# Designing a minibinder for an archaeal ferredoxin-type protein

How can a helical binder cover a site made largely of loops, where oily side chains lie among charges and exposed backbone? Burying nonpolar surface is generally favorable, but polar groups stripped of water need new partners. Here an 88-residue minibinder faces that problem on an archaeal 4Fe-4S ferredoxin-type domain-containing protein. All structures and binding outcomes below are computed, not measured.

Target sequence: MSFIQRGYLEEDELPPKPSEERLKKRNVAYIECPQEIPCSPCVESCKYDAIEMKNINDTPKVDYEKCTGCMRCIKVCPGLAIFMLRLRNGRGYVTIAYEFLPTPKKGDTVTLLNRRGEVVGEGVVTWVLPPERNEKTALVTVEVDPALIYEVRAIKVNV

Starting binder: QSFYRAFERYRDRFAKRARKNGSLPRQDVQEVLYEILKPYRDDLLEAEERLGPKDRKKFRKKVYREQEELFRDFRHAFRDFIREIRRQ

This is the structural model for those sequences.
């Protein structure tokens, strides 16, 4: 069964993880894009040459030491496949593109969901890039248990 | 408009997961993108493979520039579609 048919990625389909040392410095892009198609907005958006493809159809690979955490790639990915990850002061942070309305606000408590859409806890929104500032797609950062930074990939906003 | 028809083929799946998750499963969005780009995959790779290493980067930039409007239109169509589903 392919990831397309399943609707989620399995562990062996995920890219290598950045080091904890890198995660503690600043945001880092984690790209979960398993499709071999000619799609390169992430590569072309990166001003630090941190995202590479071996050929035009290759899946993108991030050099975590070159990545500055600037968030240009997450803003342009048409497949919503990019997440910003960070560890700070014993907490984890996951930034996601959020397509629904209403957009959550800093301080809101939200339900945390994994790649399968299963509830894995609650988290607090710590930062929002409003949708009008990003071509009508919001960016939302949630603070989570550090053990959850590779699990949390969606949120459910309480309205 | 062709992007909107692609999203319609997956409408029930998107709606079910969007309601359950409060967000769209990313692999479903990627599946639509795959359907749109799949016809170009083999021809573009073959064209790139005929080039020497120095010309391949320039070729990829040229392809991206030709697709840039498509990627922007895809994001707009997807956003409009998902927000319509949420209202229902």
């Amino acid at each position: 069964m392919s990831f397309i048919q399943r609707g989620y990625l399995e562990e062996d389909e995920l890219p290598p993880k950045p080091s904890e040392e890198r995660l503690k410095k600043r945001n880092v892009a984690y790209i979960e894009c398993p499709q071999e198609i000619p799609c390169s907005p992430c590569v072309e958006s990166c001003k630090y040459d941190a995202i590479e493809m071996k050929n035009i159809n290759d899946t993108p690979k991030v050099d975590y030491e070159k990545c500055t955490g600037c968030m240009r790639c997450i803003k342009v990915c048409p497949g919503l496949a990019i997440f910003m990850l960070r560890l700070r002061n014993g907490r984890g942070y996951v930034t996601i593109a959020y397509e629904f309305l209403p957009t959550p606000k800093k301080g809101d408590t939200v339900t945390l969901l994994n790649r399968r859409g299963e509830v894995v806890g609650e988290g607090v929104v710590t930062w929002v890039l409003p949708p009008e500032r990003n071509e009508k797609t919001a960016l939302v950062t949630v603070e989570v248990d550090p053990a959850l930074i590779y699990e949390v990939r969606a949120i459910k906003v309480n309205v | 408009q062709s992007f909107y028809r692609a999203f319609e083929r997956y409408r029930d799946r998107f709606a079910k997961r969007a309601r359950k998750n409060g967000s769209l499963p990313r692999q479903d969005v990627q599946e639509v993108l795959y359907e749109i780009l799949k016809p170009y995959r083999d021809d573009l790779l073959e064209a790139e493979e005929r080039l020497g290493p120095k010309d391949r980067k320039k070729f990829r930039k040229k392809v991206y520039r030709e697709q840039e409007e498509l990627f922007r239109d895809f994001r707009h169509a997807f956003r409009d579609f998902i927000r319509e589903i949420r209202r229902q």

Each round makes several swaps in the parent sequence, the best binder so far. Swapped residues belong to the binder, and the residues they touch belong to the target.

1. Problem: L45 in helix 2 touches target N55 and I56. In helix 3, F71 covers C39, P41 and P78, while R83 hydrogen-bonds to the E99 and K136 backbones. What happens to affinity with L45F, F71L and R83H? Solution: Predicted affinity holds steady, and the parent stays. F45 keeps only N55, L71 only P41, and H83 loses the K136 bond, suggesting some contacts are dispensable.

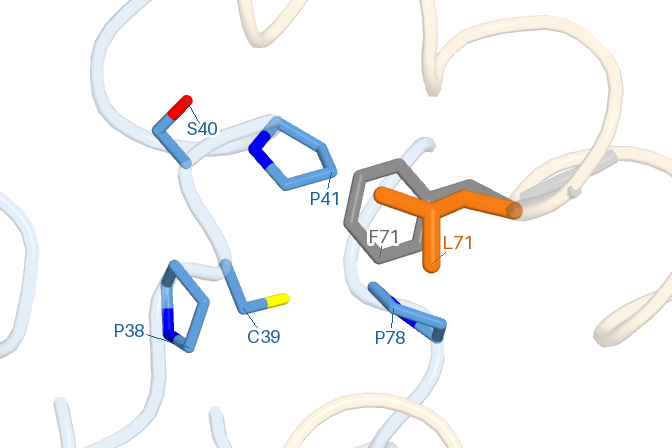
F71L near target C39, P41 and P78, with the old side chain gray, the new orange and target residues blue. Each close-up shows one of several predicted models, with close polar atoms joined by dashes; a bond that most other predictions lack is treated as absent in the text.

2. Problem: Q27 in helix 2 meets target G7 and Y8, R75 in helix 3 forms a salt bridge with E135, and R83 bonds to backbone. Do Q27L, R75L and R83Q affect binding? Solution: Not appreciably in the model, so the parent stays. L27 adds F3 and L9, while both arginines' polar contacts vanish. Gains and losses may cancel.

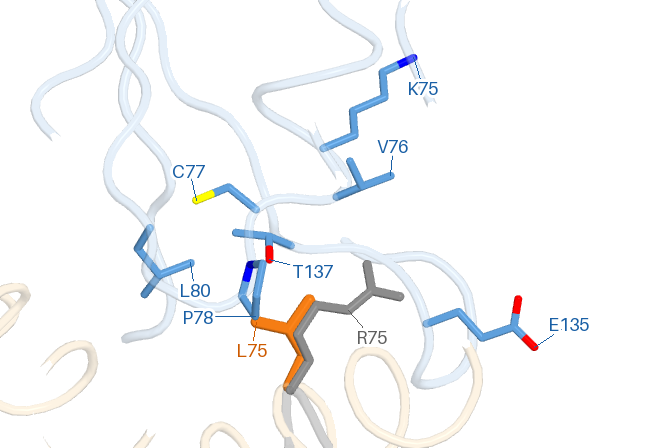
R75L near target K75, P78 and E135.

3. Problem: In helix 3, F78 lies against target L80 and E99, and I82 against F100. Do F78V and I82L reduce affinity? Solution: No, computed affinity seems steady, and the parent stands. V78 only grazes L80 and L82 shifts to E99, so the ring at 78 appears optional.

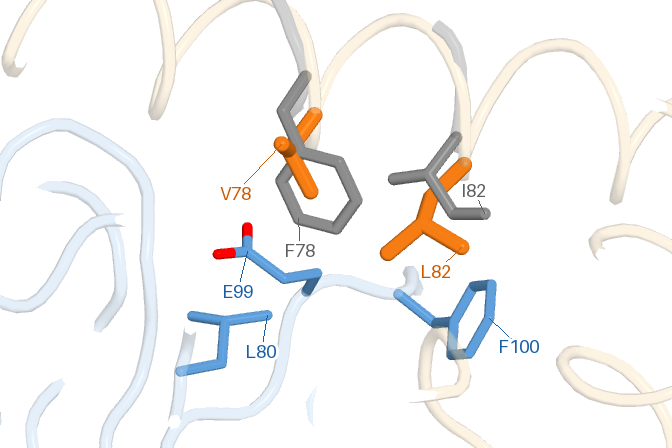
I82L and F78V beside target L80, E99 and F100.

4. Problem: Along helix 3, V63 touches target I56, F71 the patch around P41, and F78 both L80 and E99. Does the V63I, F71I, F78T variant outperform the parent sequence? Solution: No, they are predicted to bind alike, and the parent remains. I63 keeps I56, I71 keeps P41 and P78, and T78 makes no lasting contact. A smaller hydrophobe seems adequate at 71.

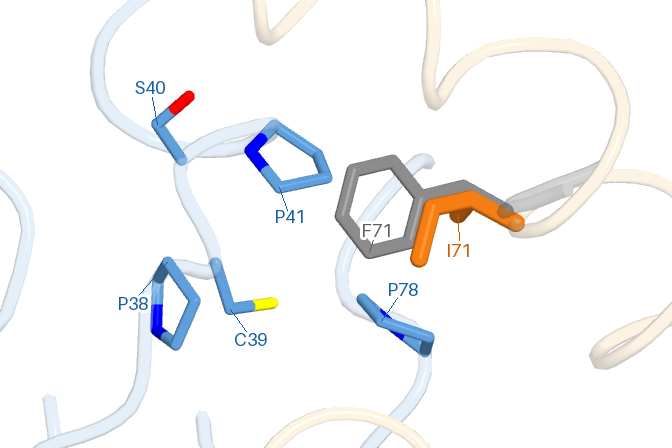
F71I near target C39, P41 and P78.

5. Problem: In helix 2, R26 bonds to the backbones of target L80, A97 and R153, and E31 touches I4. With R26A and E31D, does the binder become less sticky? Solution: No, it is modelled as equally sticky, and the parent stays. A26 loses those bonds but still touches L80. New bonds from D31 to target Q35 and from binder Q30 to the E32 backbone may compensate.

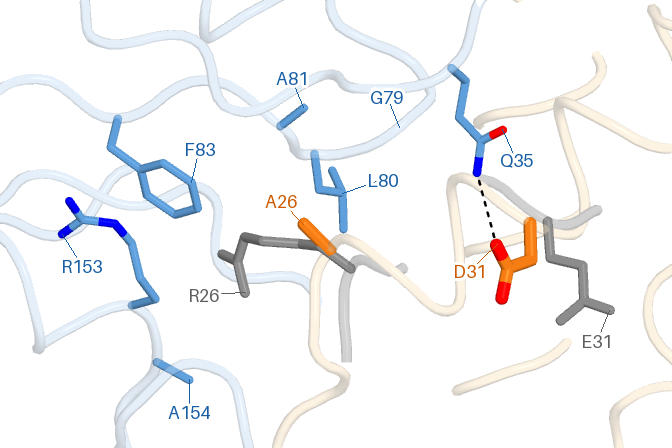
R26A and E31D near target Q35, L80, F83 and R153.

6. Problem: Loop residue L24 grazes target F100, Q27 meets G7 and Y8, and R60 in helix 3 bonds to the M53 and K54 backbones. What happens to affinity with L24I, Q27I and R60E? Solution: Predicted affinity rises, and this becomes the parent sequence. I24 settles against Y98, E99 and F100, and I27 adds F3 and L9, while E60 retains only I56. Better burial of the target's aromatic rings is a plausible cause, though no swap is tested alone.

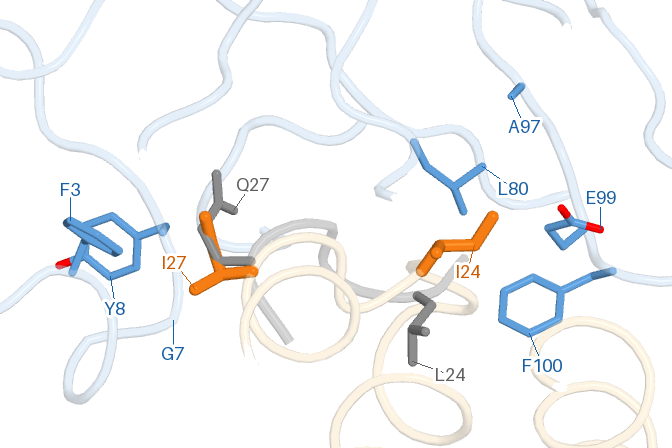
Q27I and L24I near target F3, Y8, E99 and F100.

7. Problem: A18 in helix 1 and R86 in helix 3 both touch target F100. Do A18I and R86Q affect binding? Solution: They seem to: modelled binding improves, and both join the parent sequence. Each still touches F100, and Q86 adds a bond to the L101 backbone. That bond, a larger hydrophobe beside F100, or rearranged polar contacts elsewhere could contribute.

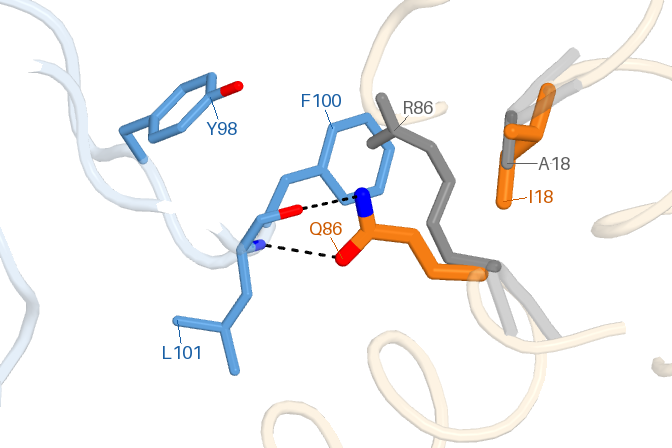
R86Q and A18I near target Y98, F100 and L101.

8. Problem: R13 in helix 1 brushes target I4, while in helix 3, F59 rests on I56 and F71 on C39, P41 and P78. Do R13Y, F59D and F71K reduce affinity? Solution: Yes, predicted affinity drops sharply, and the parent is kept. Y13 and D59 find no stable partner, and K71 loses P78. Since leucine and isoleucine are tolerated at 71, placing charges against nonpolar surface at 59, 71 or both is the likely cost.

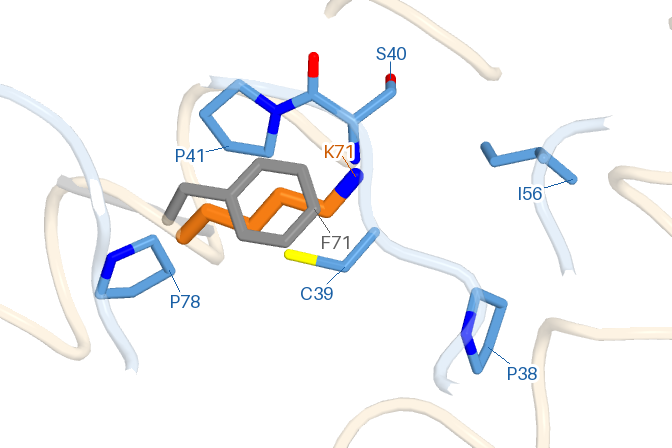
F71K near target C39, P41, I56 and P78.

9. Problem: N21 in helix 1 touches target G117, E31 touches I4, and R83 now forms a salt bridge with E99. Does the N21R, E31N, R83H variant outperform the parent? Solution: No, computed binding is alike, so the parent stays. R21 keeps G117, and N31 bonds to Q35 and the I4 backbone, perhaps offsetting the salt bridge that H83 lacks.

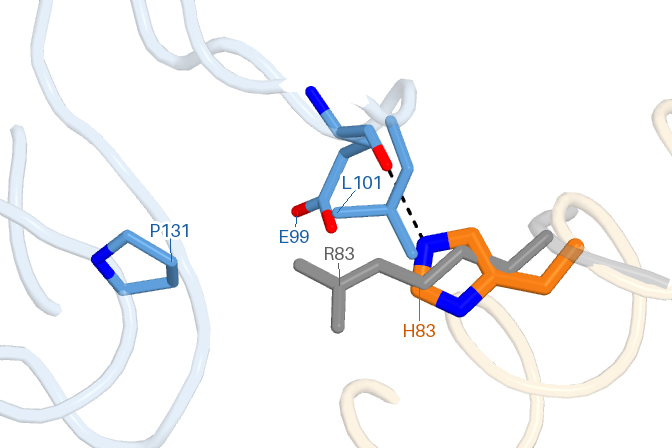
R83H near target E99, L101 and P131.

10. Problem: N21 sits against target G117, and F78 against L80 and E99. With N21S and F78Y, does the binder become less sticky? Solution: No, it is predicted to be equally sticky, and neither swap is kept. Those contacts persist, and Y78 adds a hydrogen bond to E99, which may merely replace one with water.

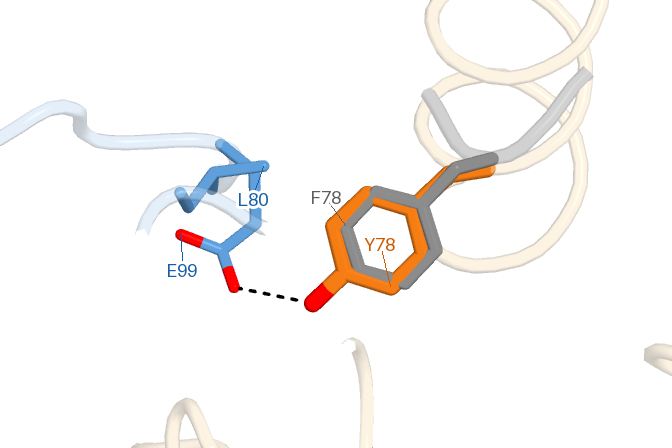
F78Y beside target L80 and E99.

11. Problem: N21 touches target G117, and K61 in helix 3 pairs with the charge of E44. What happens to affinity with N21W and K61Y? Solution: Computed affinity holds steady, and the parent stands. W21 adds packing and a backbone bond at R116, while Y61 only skims E44. The gain may balance the lost salt bridge.

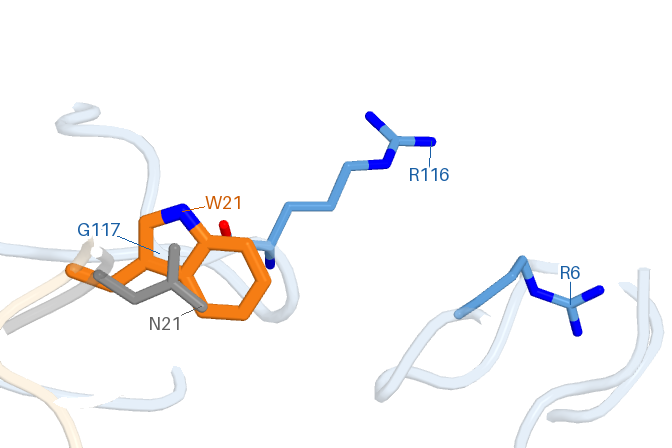
N21W near target R6, R116 and G117.

12. Problem: Along helix 2, L37 covers target I37, P38 and C39, R41 bonds to the E36 backbone, and E48 lies on N55 and I56, bonding to the latter's backbone. Do L37A, R41A and E48L affect binding? Solution: They seem to: predicted binding weakens greatly, and the swaps are discarded. A37 reaches only I37, A41 only P38, and L48 scarcely meets I56. Losing packing and hydrogen bonds together probably loosens this stretch, though the blame cannot be divided.

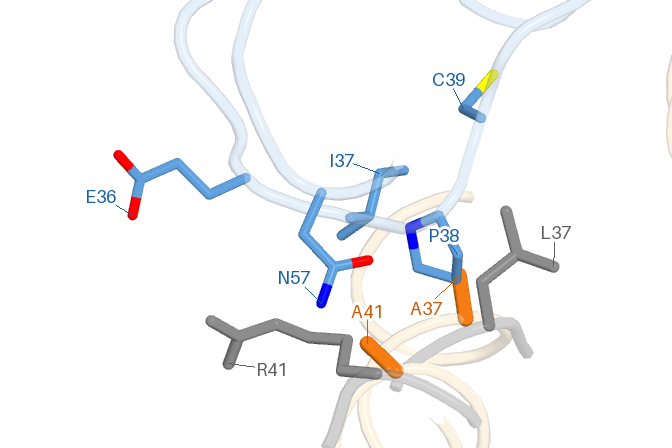
R41A and L37A near target E36, I37, P38, C39 and N57.

13. Problem: E60 touches target I56, and R83 pairs with E99. Do E60R and R83H reduce affinity? Solution: No, modelled affinity seems steady, and the parent remains. R60 regains its M53 and K54 backbone bonds, while H83 loses the salt bridge. This reversal hints that round 6 owes more to its isoleucines than to E60.

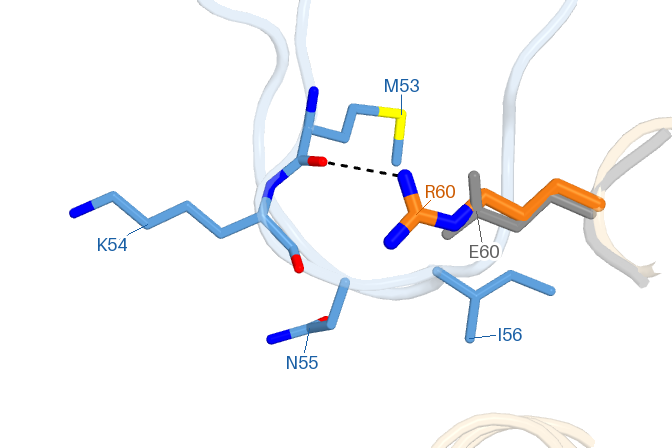
E60R near target M53, K54, N55 and I56.

14. Problem: In helix 2, Y34 rests on target Q35 and I37, and E48 engages N55 and I56. Does the Y34F, E48Q variant outperform the parent? Solution: No, they are expected to bind alike, so the parent stays. F34 keeps I37, and Q48 reproduces glutamate's contacts, backbone bond included, suggesting that charge is unnecessary there.

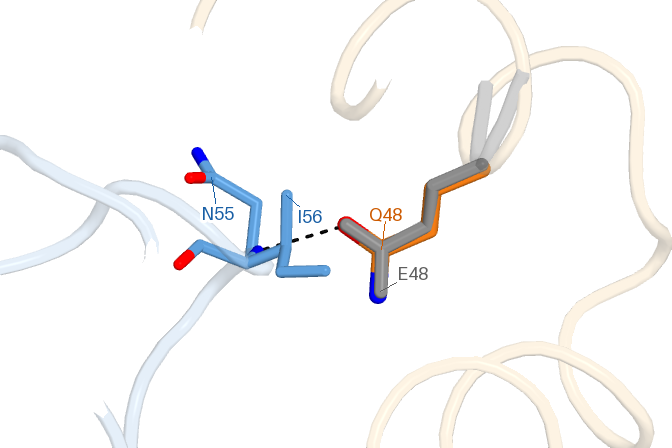
E48Q beside target N55 and I56.

15. Problem: L44 in helix 2 touches target P38 and I56, E48 bonds to the I56 backbone, and R83 engages E99 and L101. With L44I, E48W and R83I, does the binder become less sticky? Solution: No, predicted stickiness is about equal, and the parent is kept. I44 holds both partners, while I83 keeps only L101. W48 spreads over K54, N55 and I56, which may make up for its missing hydrogen bond.

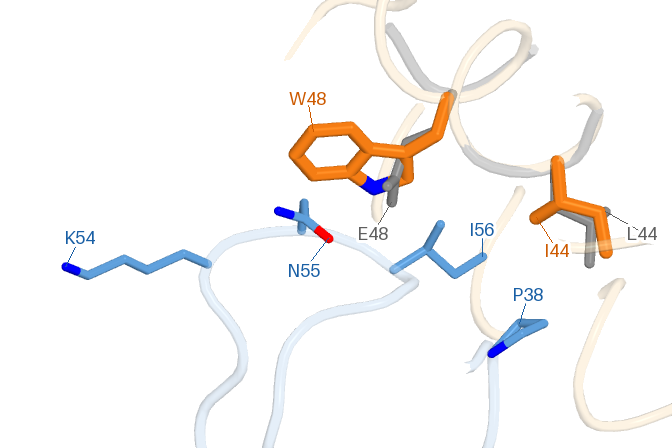
E48W and L44I near target P38, K54, N55 and I56.

The best design comes from round 7. It carries A18I, L24I, Q27I, R60E and R86Q, has a confidently modelled interface, and is predicted to bind better than the start.

Final binder: QSFYRAFERYRDRFAKRIRKNGSIPRIDVQEVLYEILKPYRDDLLEAEERLGPKDRKKFEKKVYREQEELFRDFRHAFRDFIREIQRQ

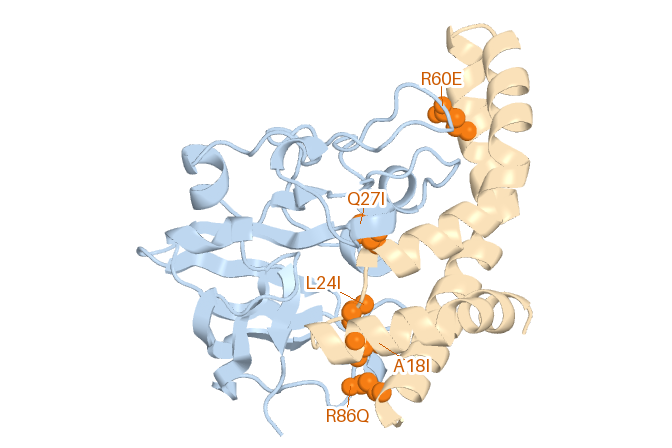
The final complex, with the target pale blue, the binder pale orange and side chains that differ from the start as orange spheres.

What does this target want? The predictions favor a nonpolar core, with binder L37, L44, F59 and F71 covering target I37, P38, C39, P41, I56 and P78. Alongside it, they favor retaining R41 and a residue at 48 that stays against target N55 and I56, as glutamate, glutamine and tryptophan do. The predicted gains come with isoleucines at binder 18 and 24 against target F100, isoleucine at 27 against F3, Y8 and L9, and glutamine at 86 reaching the L101 backbone.

Binder positions 21, 31, 78 and 83 accept varied side chains, and extra hydrogen bonds there bring no evident gain. The combinations to avoid, by these predictions, are those that put charges at 59 and 71, or that trim 37 and 41 to alanine while loosening the contact at 48.